Antibody mutations against the putative mRNA interferase YoeB, trial by trial

The target is the putative mRNA interferase YoeB.

Target sequence: MSQKTKLQNKKAATENAQVSFTTIGWEDFEHWRASDTKIHAEICRLIGECMRTPFEGLGKPEPLKGDLSGYWSRRITKEHRFVYYFSAGMLTVIACRYHY

Starting antibody Fv (H: is the heavy chain, L: the light chain, each numbered sequentially from its first residue): VH: DVQLQESGPSLVKPSQTLSLTCSVTGDSLSFFRWSWIRKFPGNRLEYMGYVTLLGGTKYNPSLKSRISITRDTSKNQYYLDLNSVTTEDTATYYCANSPLRYWGQGTLVTVSA VL: DIVLTQSPATLSVTPGNSVSLSCRASQSIEKALHWYQQKSHESPRLLIKYASESLSGIPSRFSGSGSGTDFTLSINSVETEDFGMYFCQQEKSFPPTFGGGTKLEIK

Predicted starting complex, target first:
């Protein structure tokens, strides 16, 4: 893959970035929207951070192992983790409640 | 798209371990957590706990050290073990995703001598 | 654990009439309350999530209201297929807990 193509893919991902949720990811997100606005806001902040810098920054991002190799985790609180996947400009929120 | 099916014995003797299997078909990426719930005679529902794809668990404190929920992701199966059962553990047992949108059909387990 | 108290325990109704089912929480759960229907030999079916949010595939005659500690499920113009058990469930705190249920039966 050429350097021009890599730069173009990075630019396209930034400009056309998408967020999707698995069923559980969306249910967790709805839970926080309904029950704790501070945690909901933190998750939204982590989503924005993931879109800007998917593997660095807020929440101490760490790669997961085992059956979720290729997936990542960021900390929301002591008890709750933001579990996600990022590829080709798409962020997929896997779960954002409880600890894995 | 997603189907859950409980299996295991319908009769267990007191003091034994109740062991059930939840078999799942469908898109596994949509289901990060798998729960066990039981319904007692008289229509009381009790959430028992969950297991995640990474093996993390959380259990209802009412069940303490009696409960173990495990998984085998290569088989898409999730397991409930409930130790030292008594007749009070007679119930219909369900597996479900978390939170409880898709439920299995349930399996009645009777604890009797 | 958060205790949910459902009332009445049994509600007898003539089809076509409207009913309201009550669920009261022992402490504030904000809007983290779900309503389920369960008919004989069936699994619970989610009707309303987060106190008042409707779901695709659920008849519009079902609606929910409330926040904090007091919640209501309303069924406008009850149909014969609506008879069965109704449960509320809180998801504010672990473990999730269920109410004792309201049986909706034909008068």
């Amino acid at each position: 893959m050429s350097q021009k193509t890599k730069l173009q893919n990075k630019k396209a991902a930034t400009e056309n970035a998408q967020v999707s949720f698995t069923t559980i990811g969306w249910e967790d997100f709805e839970h926080w929207r309904a029950s704790d606005t501070k945690i909901h806001a933190e998750i939204c902040r982590l989503i924005g951070e993931c879109m800007r810098t998917p593997f660095e920054g807020l929440g101490k991002p760490e790669p997961l192992k085992g059956d979720l190799s290729g997936y990542w985790s960021r900390r929301i609180t002591k008890e709750h983790r933001f579990v996600y996947y990022f590829s080709a400009g798409m962020l997929t929120v896997i779960a954002c409640r409880y600890h894995y | 798209d997603v189907q859950l099916q409980e299996s295991g014995p319908s009769l267990v003797k007191p003091s034994q371990t109740l062991s059930l299997t939840c078999s799942v078909t469908g898109d596994s990426l949509s289901f990060f957590r798998w729960s066990w719930i039981r319904k007692f005679p008289g229509n009381r529902l009790e959430y028992m706990g969950y297991v995640t794809l990474l093996g993390g668990t959380k259990y209802n404190p009412s069940l303490k050290s009696r409960i173990s929920i495990t998984r085998d992701t290569s088989k898409n199966q999730y397991y409930l073990d409930l130790n030292s059962v008594t007749t009070e553990d007679t119930a219909t047992y369900y597996c479900a995703n978390s939170p409880l949108r898709y439920w299995g059909q349930g399996t009645l387990v009777t604890v009797s001598a | 654990d958060i205790v949910l108290t459902q009332s009445p325990a049994t509600l007898s109704v003539t089809p076509g009439n409207s009913v309201s089912l009550s669920c009261r929480a022992s402490q504030s759960i904000e809007k983290a309350l779900h309503w389920y229907q369960q008919k004989s030999h069936e699994s619970p079916r989610l009707l309303i999530k987060y106190a008042s949010e409707s779901l695709s595939g659920i008849p519009s005659r079902f609606s929910g209201s409330g926040s904090g500690t007091d919640f209501t499920l309303s069924i406008n113009s009850v149909e014969t297929e609506d008879f069965g058990m109704y449960f509320c469930q809180q998801e504010k705190s672990f473990p999730p807990t269920f109410g004792g249920g309201t049986k909706l039966e034909i008068k």

Every structure and every change in binding described here was computed with a structure prediction model, and none was measured in a laboratory.

1. What does H:G56R do, replacing a glycine in CDR-H2 with arginine? Prediction: the mutation is predicted to boost binding, and it enters the parent sequence. Glycine has no side chain, and at this position it only grazes target Y100. The arginine forms a hydrogen bond with target H99 and lies against both H99 and Y100. Nearby, H:F31 gains contacts with target L68, Y71 and V83, while H:F32 gives up L68, A95 and Y100. A likely reason for the gain is simple reach: a long, polar side chain now fills a spot that had almost nothing in it.

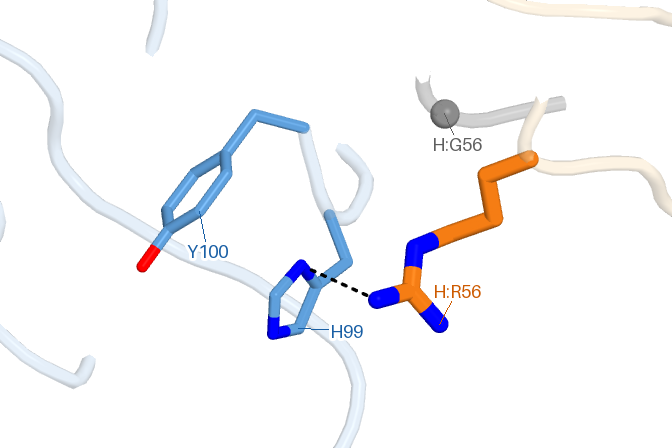
Close-up of H:G56R with target residues H99 and Y100; the old side chain is gray, the new one orange and the target blue. Throughout, dashed lines are the polar contacts of just the one model drawn; the text counts only contacts that most of the models share.

2. What does L:E30K do, reversing a charge in CDR-L1? Prediction: neutral, so the parent sequence keeps its glutamate. The glutamate touches target S35, and its side chain hydrogen-bonds to the backbone of target D36. Lysine keeps the S35 contact but not that hydrogen bond, and L:K92 also loses a side-chain hydrogen bond to the backbone of S35. The surviving contact with S35 may be what matters most here, since the charge reversal has so little predicted effect.

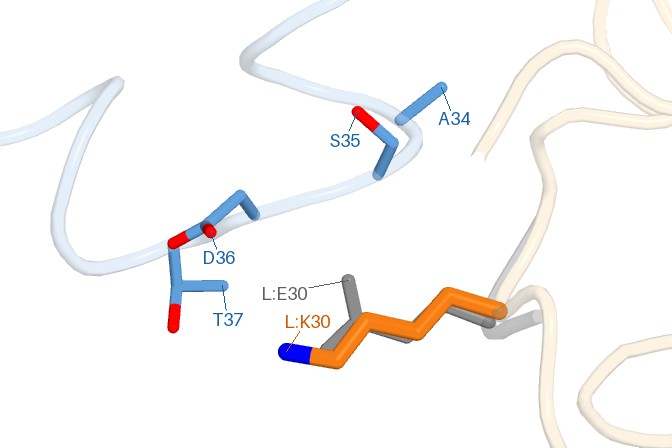
Close-up of L:E30K with target residues A34, S35, D36 and T37.

3. How does H:P99S fare, with a small polar residue replacing proline in CDR-H3? Prediction: binding is predicted to stay about the same, and the proline remains. Proline rests against target E27, whereas serine hydrogen-bonds to it. Elsewhere, the side chain of H:T52 gains a hydrogen bond to the backbone of target Y100, and L:E30 loses its hydrogen bond to the backbone of D36. The mutation seems to exchange one modest contact with E27 for another.

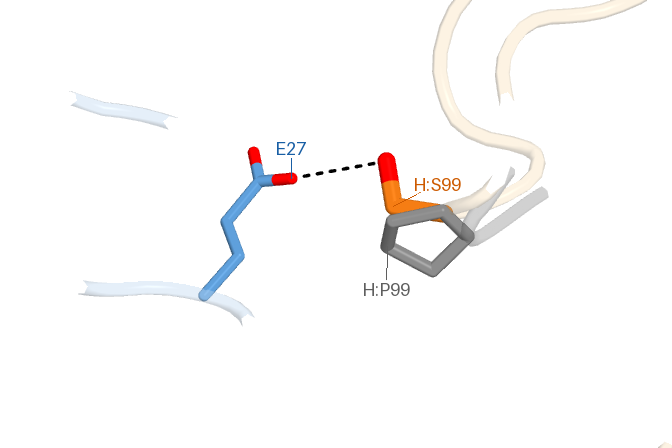
Close-up of H:P99S with target residue E27.

4. What follows from L:E53P in CDR-L2? Prediction: predicted affinity is essentially unchanged, and the parent sequence stays as it was. The glutamate sits close to target E30, and two negative charges repel. Proline removes that repulsion but makes no steady contact with the target. Taking away a poor neighbor without adding a good one may explain the flat result.

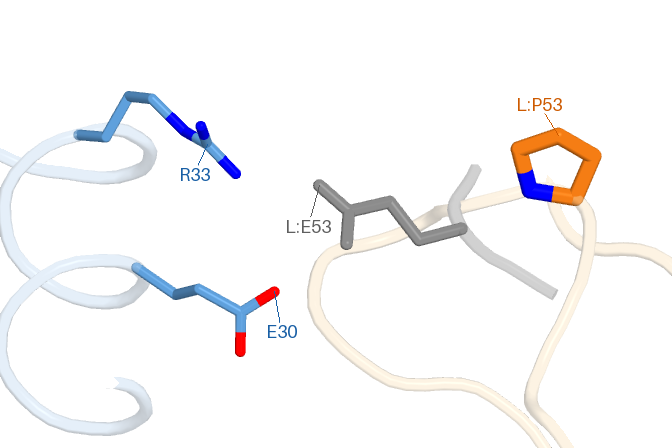
Close-up of L:E53P with target residues E30 and R33.

5. What do H:P99L + H:R101W do together in CDR-H3? Prediction: the pair is predicted to diminish binding, and neither mutation is kept. At position 99, leucine touches target E27 just as proline did. At position 101, the arginine's salt bridge with E27 is gone, and tryptophan merely lies against the same residue. Losing a positive charge opposite an acidic one is a plausible cause, but the two mutations were made together, so the blame cannot be assigned firmly.

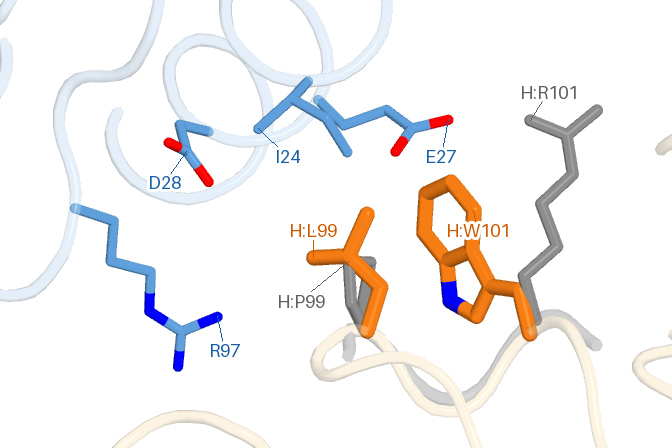
Close-up of H:P99L + H:R101W with target residues I24, E27, D28 and R97.

6. Can isoleucine stand in for phenylalanine in CDR-H1, as in H:F31I? Prediction: the mutation is predicted to be deleterious, and the phenylalanine stays. In the parent sequence, H:F31 reaches a largely greasy group of target residues: L68, Y71, V83, I94 and A95. Isoleucine makes none of these contacts and only skims target I24. H:T52 picks up a contact with Y100, which evidently does not compensate. Isoleucine is hydrophobic too, so the probable shortfall is in size and in the missing aromatic ring.

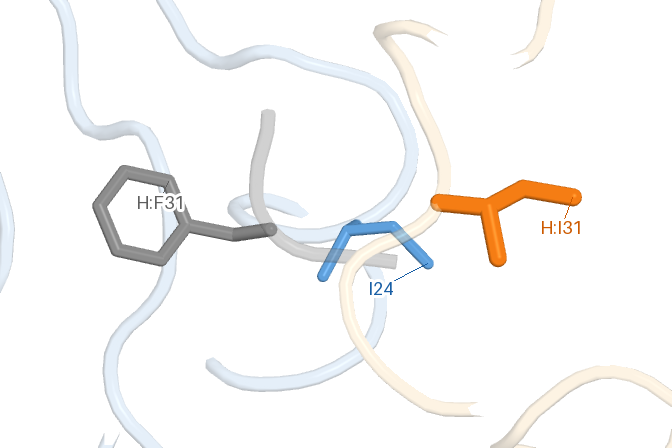
Close-up of H:F31I with target residue I24, the old binder laid onto the new pose.

7. What happens when H:P99L + L:E30K + L:E91D are combined, touching CDR-H3, CDR-L1 and CDR-L3? Prediction: predicted affinity is higher, and all three mutations join the parent sequence. The contacts do not explain why. H:L99 still touches target E27, and L:K30 still touches S35 while losing the hydrogen bond to the D36 backbone. L:D91 keeps the salt bridge with target R97 and adds a hydrogen bond from its own backbone to R97, but it no longer lies against H31 or R97. Contacts from H:F31 to A95, and from L:A32 and L:K92 to S35, also disappear. L:E30K was neutral by itself, but the gain cannot be credited to any one of the three.

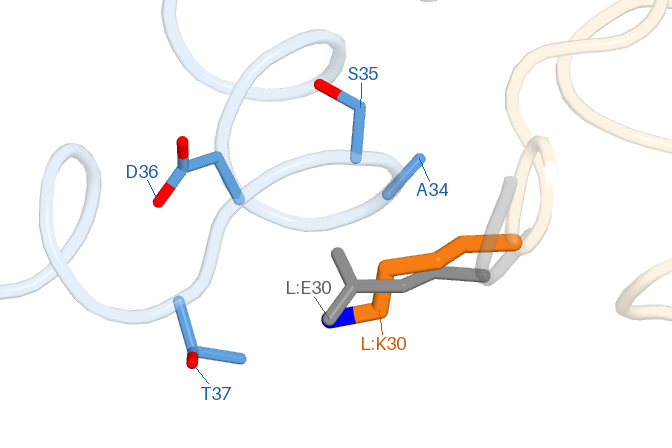
Close-up of L:E30K, one of the three mutations in this trial, with target residues A34, S35, D36 and T37.

8. What is the effect of H:T52Y + L:E53T, one mutation in each chain's second CDR? Prediction: the pair is predicted to be neutral, and the parent sequence is retained. H:Y52 touches target Y98, H99 and Y100, and its side chain hydrogen-bonds to the backbone of R97 instead of that of Y100. H:L53 also gains contacts with L68 and Y100. Against this, H:R33 loses its hydrogen bond to the R97 backbone and ends up near the like charge of R97. L:T53 has no steady contact, so the glutamate's salt bridge with target R33 is lost along with its repulsion from E30. The gains and losses may roughly cancel.

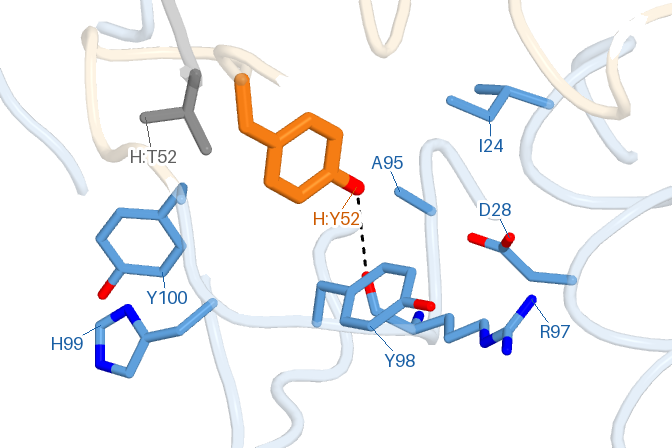
Close-up of H:T52Y with target residues I24, D28, A95, R97, Y98, H99 and Y100.

9. Does H:R101K, a swap of one positive residue for another in CDR-H3, change anything? Prediction: binding is predicted to be unchanged, and the arginine stays. In the current parent sequence, neither arginine nor lysine at this position holds a steady contact with the target. With the charge preserved and no contact at stake, a flat result is unsurprising.

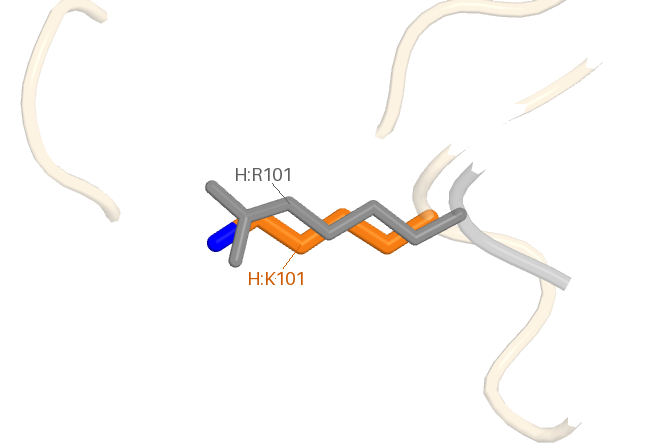
Close-up of H:R101K, where no target residue is close enough to be drawn.

10. How do H:F31I + H:T52N + H:L99S perform as a set across the three heavy-chain CDRs? Prediction: predicted binding is reduced, and none of the three is carried forward. H:I31 again only brushes target I24, giving up L68, Y71, V83 and I94. H:N52 hydrogen-bonds through its side chain to the backbone of H99, replacing the threonine's hydrogen bond to the Y100 backbone and its contact with Y100. H:S99 still touches E27 and adds a hydrogen bond to it. H:L54 gains D67, while L:K31 loses A34. The missing phenylalanine is a likely contributor, since the same replacement was unfavorable alone, but the set does not separate the three effects.

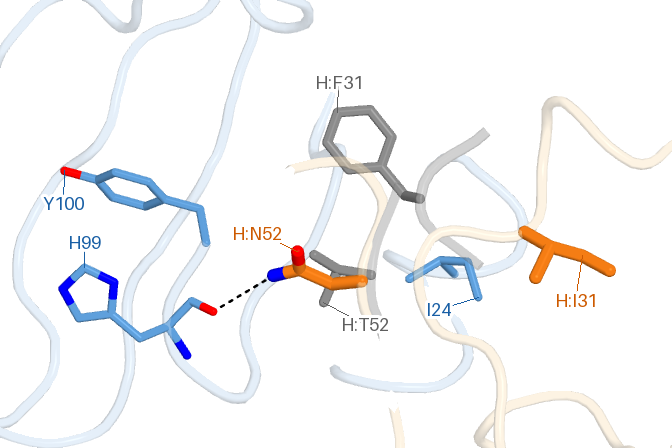
Close-up of H:F31I and H:T52N with target residues I24, H99 and Y100, the old binder laid onto the new pose.

11. What does H:Y50V do, shrinking a large aromatic residue in CDR-H2? Prediction: the mutation is predicted to be beneficial, and valine becomes part of the parent sequence. Tyrosine lies against target Y98, while valine has no steady contact of its own. Its neighbors change, though: H:T52 now touches Y98 and hydrogen-bonds through its side chain to the H99 backbone, and H:L54 forms a backbone-to-backbone hydrogen bond with Y100. On the light chain, L:K31 loses A34 and L:D91 loses its backbone hydrogen bond to R97. The smaller side chain may make room for the rest of the loop to approach the target.

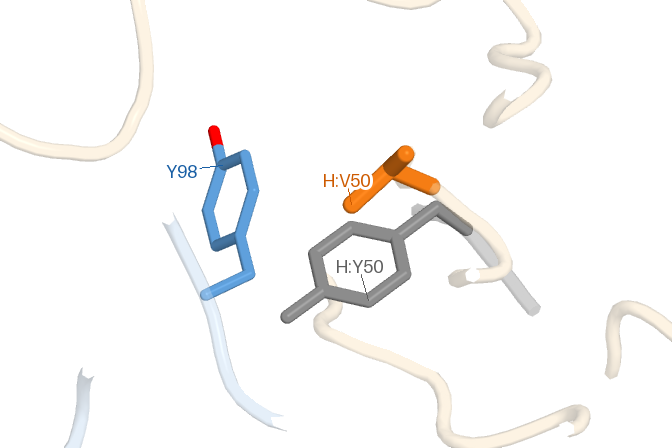
Close-up of H:Y50V with target residue Y98.

12. What is the result of H:V50Y + L:K49R, which restores the CDR-H2 tyrosine and alters a light-chain framework lysine? Prediction: predicted affinity is far lower, and the parent sequence keeps both valine and lysine. H:Y50 touches target Y98 again, but H:T52 loses Y98, and H:F31 loses Y71 and I94. L:R49 pairs with E27, whereas the lysine formed its salt bridge with E30. New contacts from H:F32 to L68, H:T52 to Y100 and H:L53 to D67 do not make up the difference. The return of the bulky tyrosine probably contributes, but the drop looks larger than the gain from removing it, so L:K49R may add harm of its own. The pair leaves that unsettled.

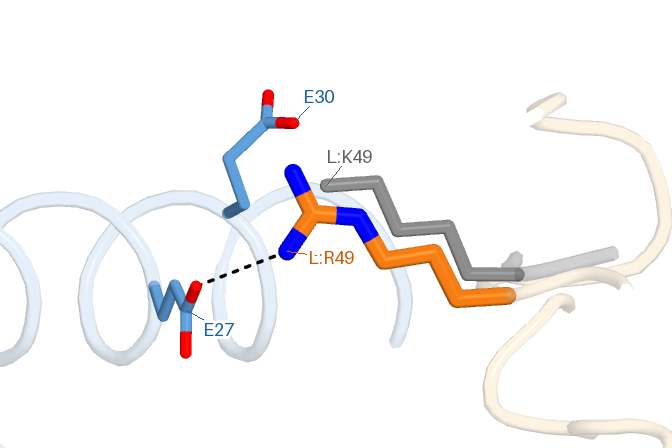
Close-up of L:K49R with target residues E27 and E30.

13. How do L:K30L + L:K92Q behave, removing two positive charges from the light-chain CDRs? Prediction: the pair is predicted to be neutral, and both lysines remain. L:L30 touches target S35 just as lysine did. L:Q92 also keeps its contact with S35 and adds a side-chain hydrogen bond to the S35 backbone. At a distance, H:K58 loses a salt bridge with target E79. Because both new residues still reach S35, the light-chain edge probably changes little.

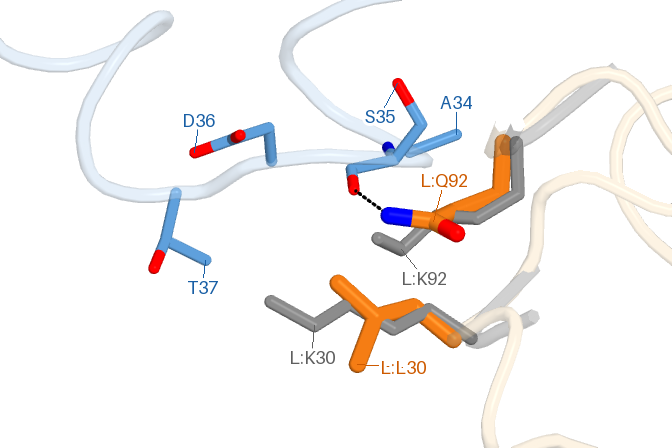
Close-up of L:K30L + L:K92Q with target residues A34, S35, D36 and T37.

14. What do H:F31S + L:D91G do, trimming one side chain in CDR-H1 and another in CDR-L3? Prediction: binding is predicted to weaken, and the parent sequence stands. H:F31 touches target T22, L68, Y71 and I94, while serine only skims I24. L:D91 touches H31 and forms a salt bridge with R97; glycine keeps just a hydrogen bond from its backbone to H31. A small polar residue is a poor match for a mostly greasy patch, and glycine cannot answer the charge of R97. Either loss could matter, and the trial does not divide them.

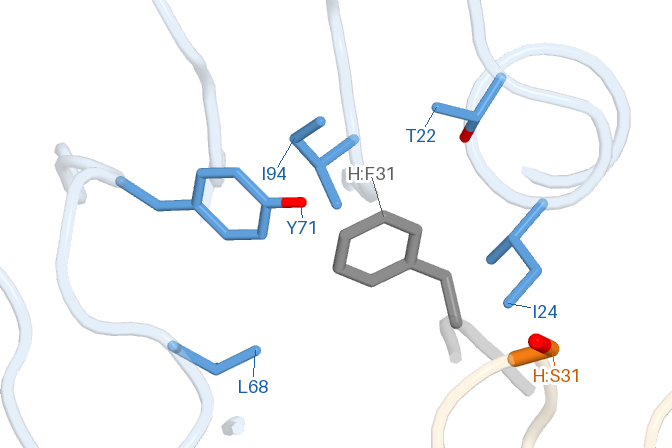
Close-up of H:F31S with target residues T22, I24, L68, Y71 and I94.

15. What comes of H:W34L + L:Y50H, in CDR-H1 and CDR-L2? Prediction: the pair is predicted to improve binding, and both mutations are adopted. The contacts give no clear reason. Neither tryptophan nor leucine at H:34 steadily touches the target. L:Y50 contacts E30, H31 and A34 and hydrogen-bonds through its side chain to the backbones of E27 and H31; L:H50 keeps only E30 and A34. L:K31 does regain a contact with A34. Both replacements are smaller than the originals, but which one helps, or whether both do, stays open.

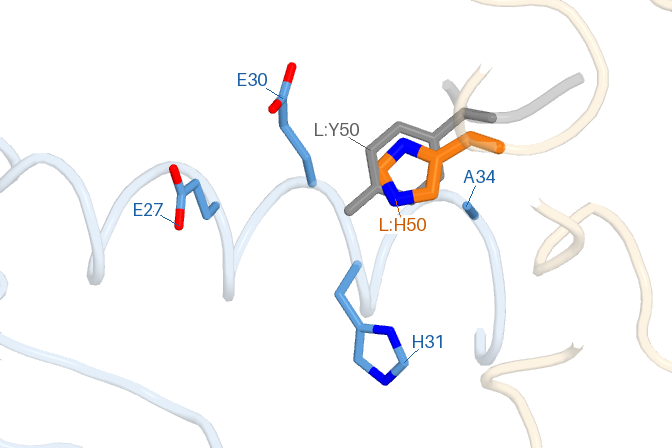
Close-up of L:Y50H with target residues E27, E30, H31 and A34.

16. Can histidine replace arginine in CDR-H1, as in H:R33H? Prediction: the mutation is predicted to be strongly deleterious, and the arginine stays. H:R33 touches target I24 and Y98, forms a salt bridge with D28 and hydrogen-bonds through its side chain to the R97 backbone. Histidine keeps the contacts with I24 and Y98, but has only a hydrogen bond to D28 and nothing to the R97 backbone. H:F31 also loses T22, and H:L54 loses its backbone hydrogen bond with Y100. Histidine is shorter and mostly uncharged at neutral pH, which probably makes it a weak partner for D28.

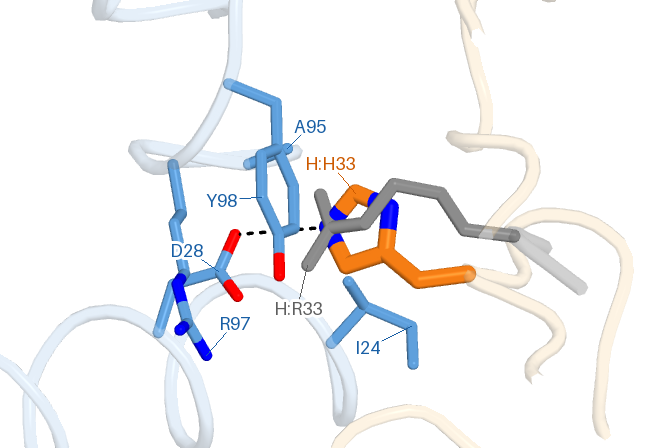
Close-up of H:R33H with target residues I24, D28, A95, R97 and Y98.

17. What does L:H50L do, placing a greasy side chain in CDR-L2? Prediction: predicted affinity is about the same, and histidine is retained. Both residues touch target E30 and A34, and the only recorded loss is a contact between L:A32 and S35. Since the local contacts survive, the histidine's polarity is probably not essential.

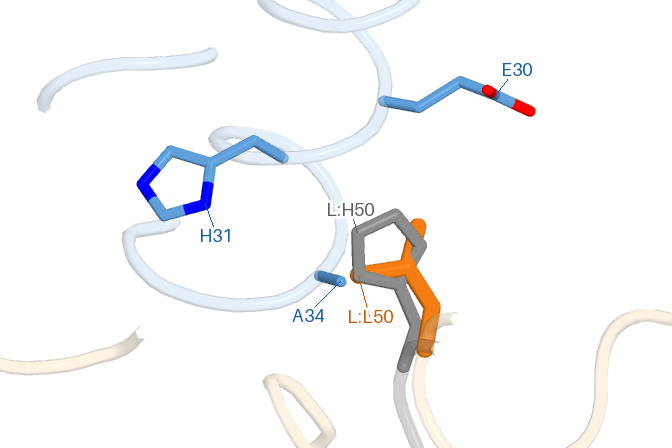
Close-up of L:H50L with target residues E30, H31 and A34.

18. What if the CDR-H1 arginine becomes a small polar residue, as in H:R33S? Prediction: binding is predicted to fall sharply, and the mutation is not kept. Serine merely grazes target I24 and Y100, so the salt bridge with D28, the hydrogen bond to the R97 backbone and the contact with Y98 all vanish. Around it, H:V50 loses Y98, and H:T52 and H:L54 lose their hydrogen bonds to the backbones of H99 and Y100. H:T52 gains only a contact with Y100. Serine has neither the length nor the charge to do the arginine's work, which likely explains the size of the drop.

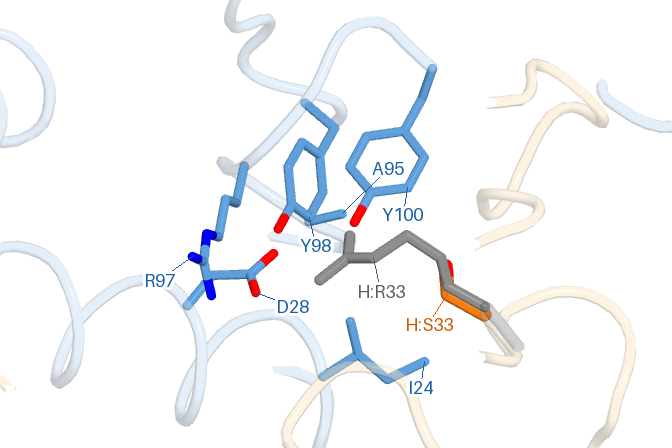
Close-up of H:R33S with target residues I24, D28, A95, R97, Y98 and Y100.

The best design overall is the parent sequence left by trial 15. It carries H:G56R, H:P99L, L:E30K, L:E91D, H:Y50V, H:W34L and L:Y50H, and its predicted affinity is far higher than that of the starting antibody.

Final antibody Fv: VH: DVQLQESGPSLVKPSQTLSLTCSVTGDSLSFFRLSWIRKFPGNRLEYMGVVTLLGRTKYNPSLKSRISITRDTSKNQYYLDLNSVTTEDTATYYCANSLLRYWGQGTLVTVSA VL: DIVLTQSPATLSVTPGNSVSLSCRASQSIKKALHWYQQKSHESPRLLIKHASESLSGIPSRFSGSGSGTDFTLSINSVETEDFGMYFCQQDKSFPPTFGGGTKLEIK

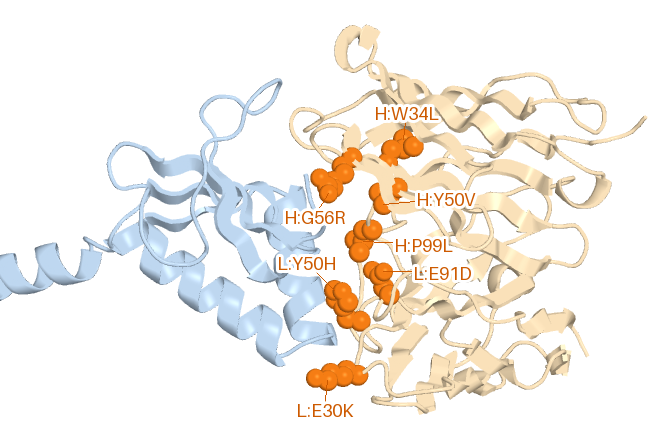
The whole final complex, with the target in pale blue, the binder in pale orange and the side chains that differ from the start as orange spheres.

What this target wants from a binder, as far as the predictions go, begins with CDR-H1. They favor arginine at H:33, where it can pair with D28 and reach the R97 backbone; histidine and serine, each tried alone, are both strongly disfavored. They also favor a large aromatic residue at H:31, set against T22, L68, Y71 and I94. Isoleucine alone is predicted to be worse, and the combinations containing isoleucine or serine there point the same way.

In CDR-H2, the predictions favor a long polar side chain at H:56 to meet H99 and Y100, and a compact one at H:50 so that its neighbors can engage Y98, H99 and Y100. Threonine at H:52 serves well in that setting. Tyrosine there, tested with a second mutation, brought no predicted gain.

The acidic patch around E27, D28 and E30 suits positive charge. Keeping lysine at L:49 is the cautious choice, since arginine appeared only in a pair with a large predicted loss. At L:91, an acidic residue can pair with R97; aspartate was part of a favorable trio and glycine part of an unfavorable pair, so that lesson is suggestive only. Leucine at H:99 belongs to the final design but also appeared in an unfavorable pair, so its own value is uncertain.

Other positions look forgiving. L:30 accepts glutamate, lysine or leucine with little predicted change, provided S35 stays in reach. L:50 tolerates histidine or leucine, and L:53 seems to need no particular side chain. The predictions advise against trimming H:31 or H:33, and against adding bulk at H:50.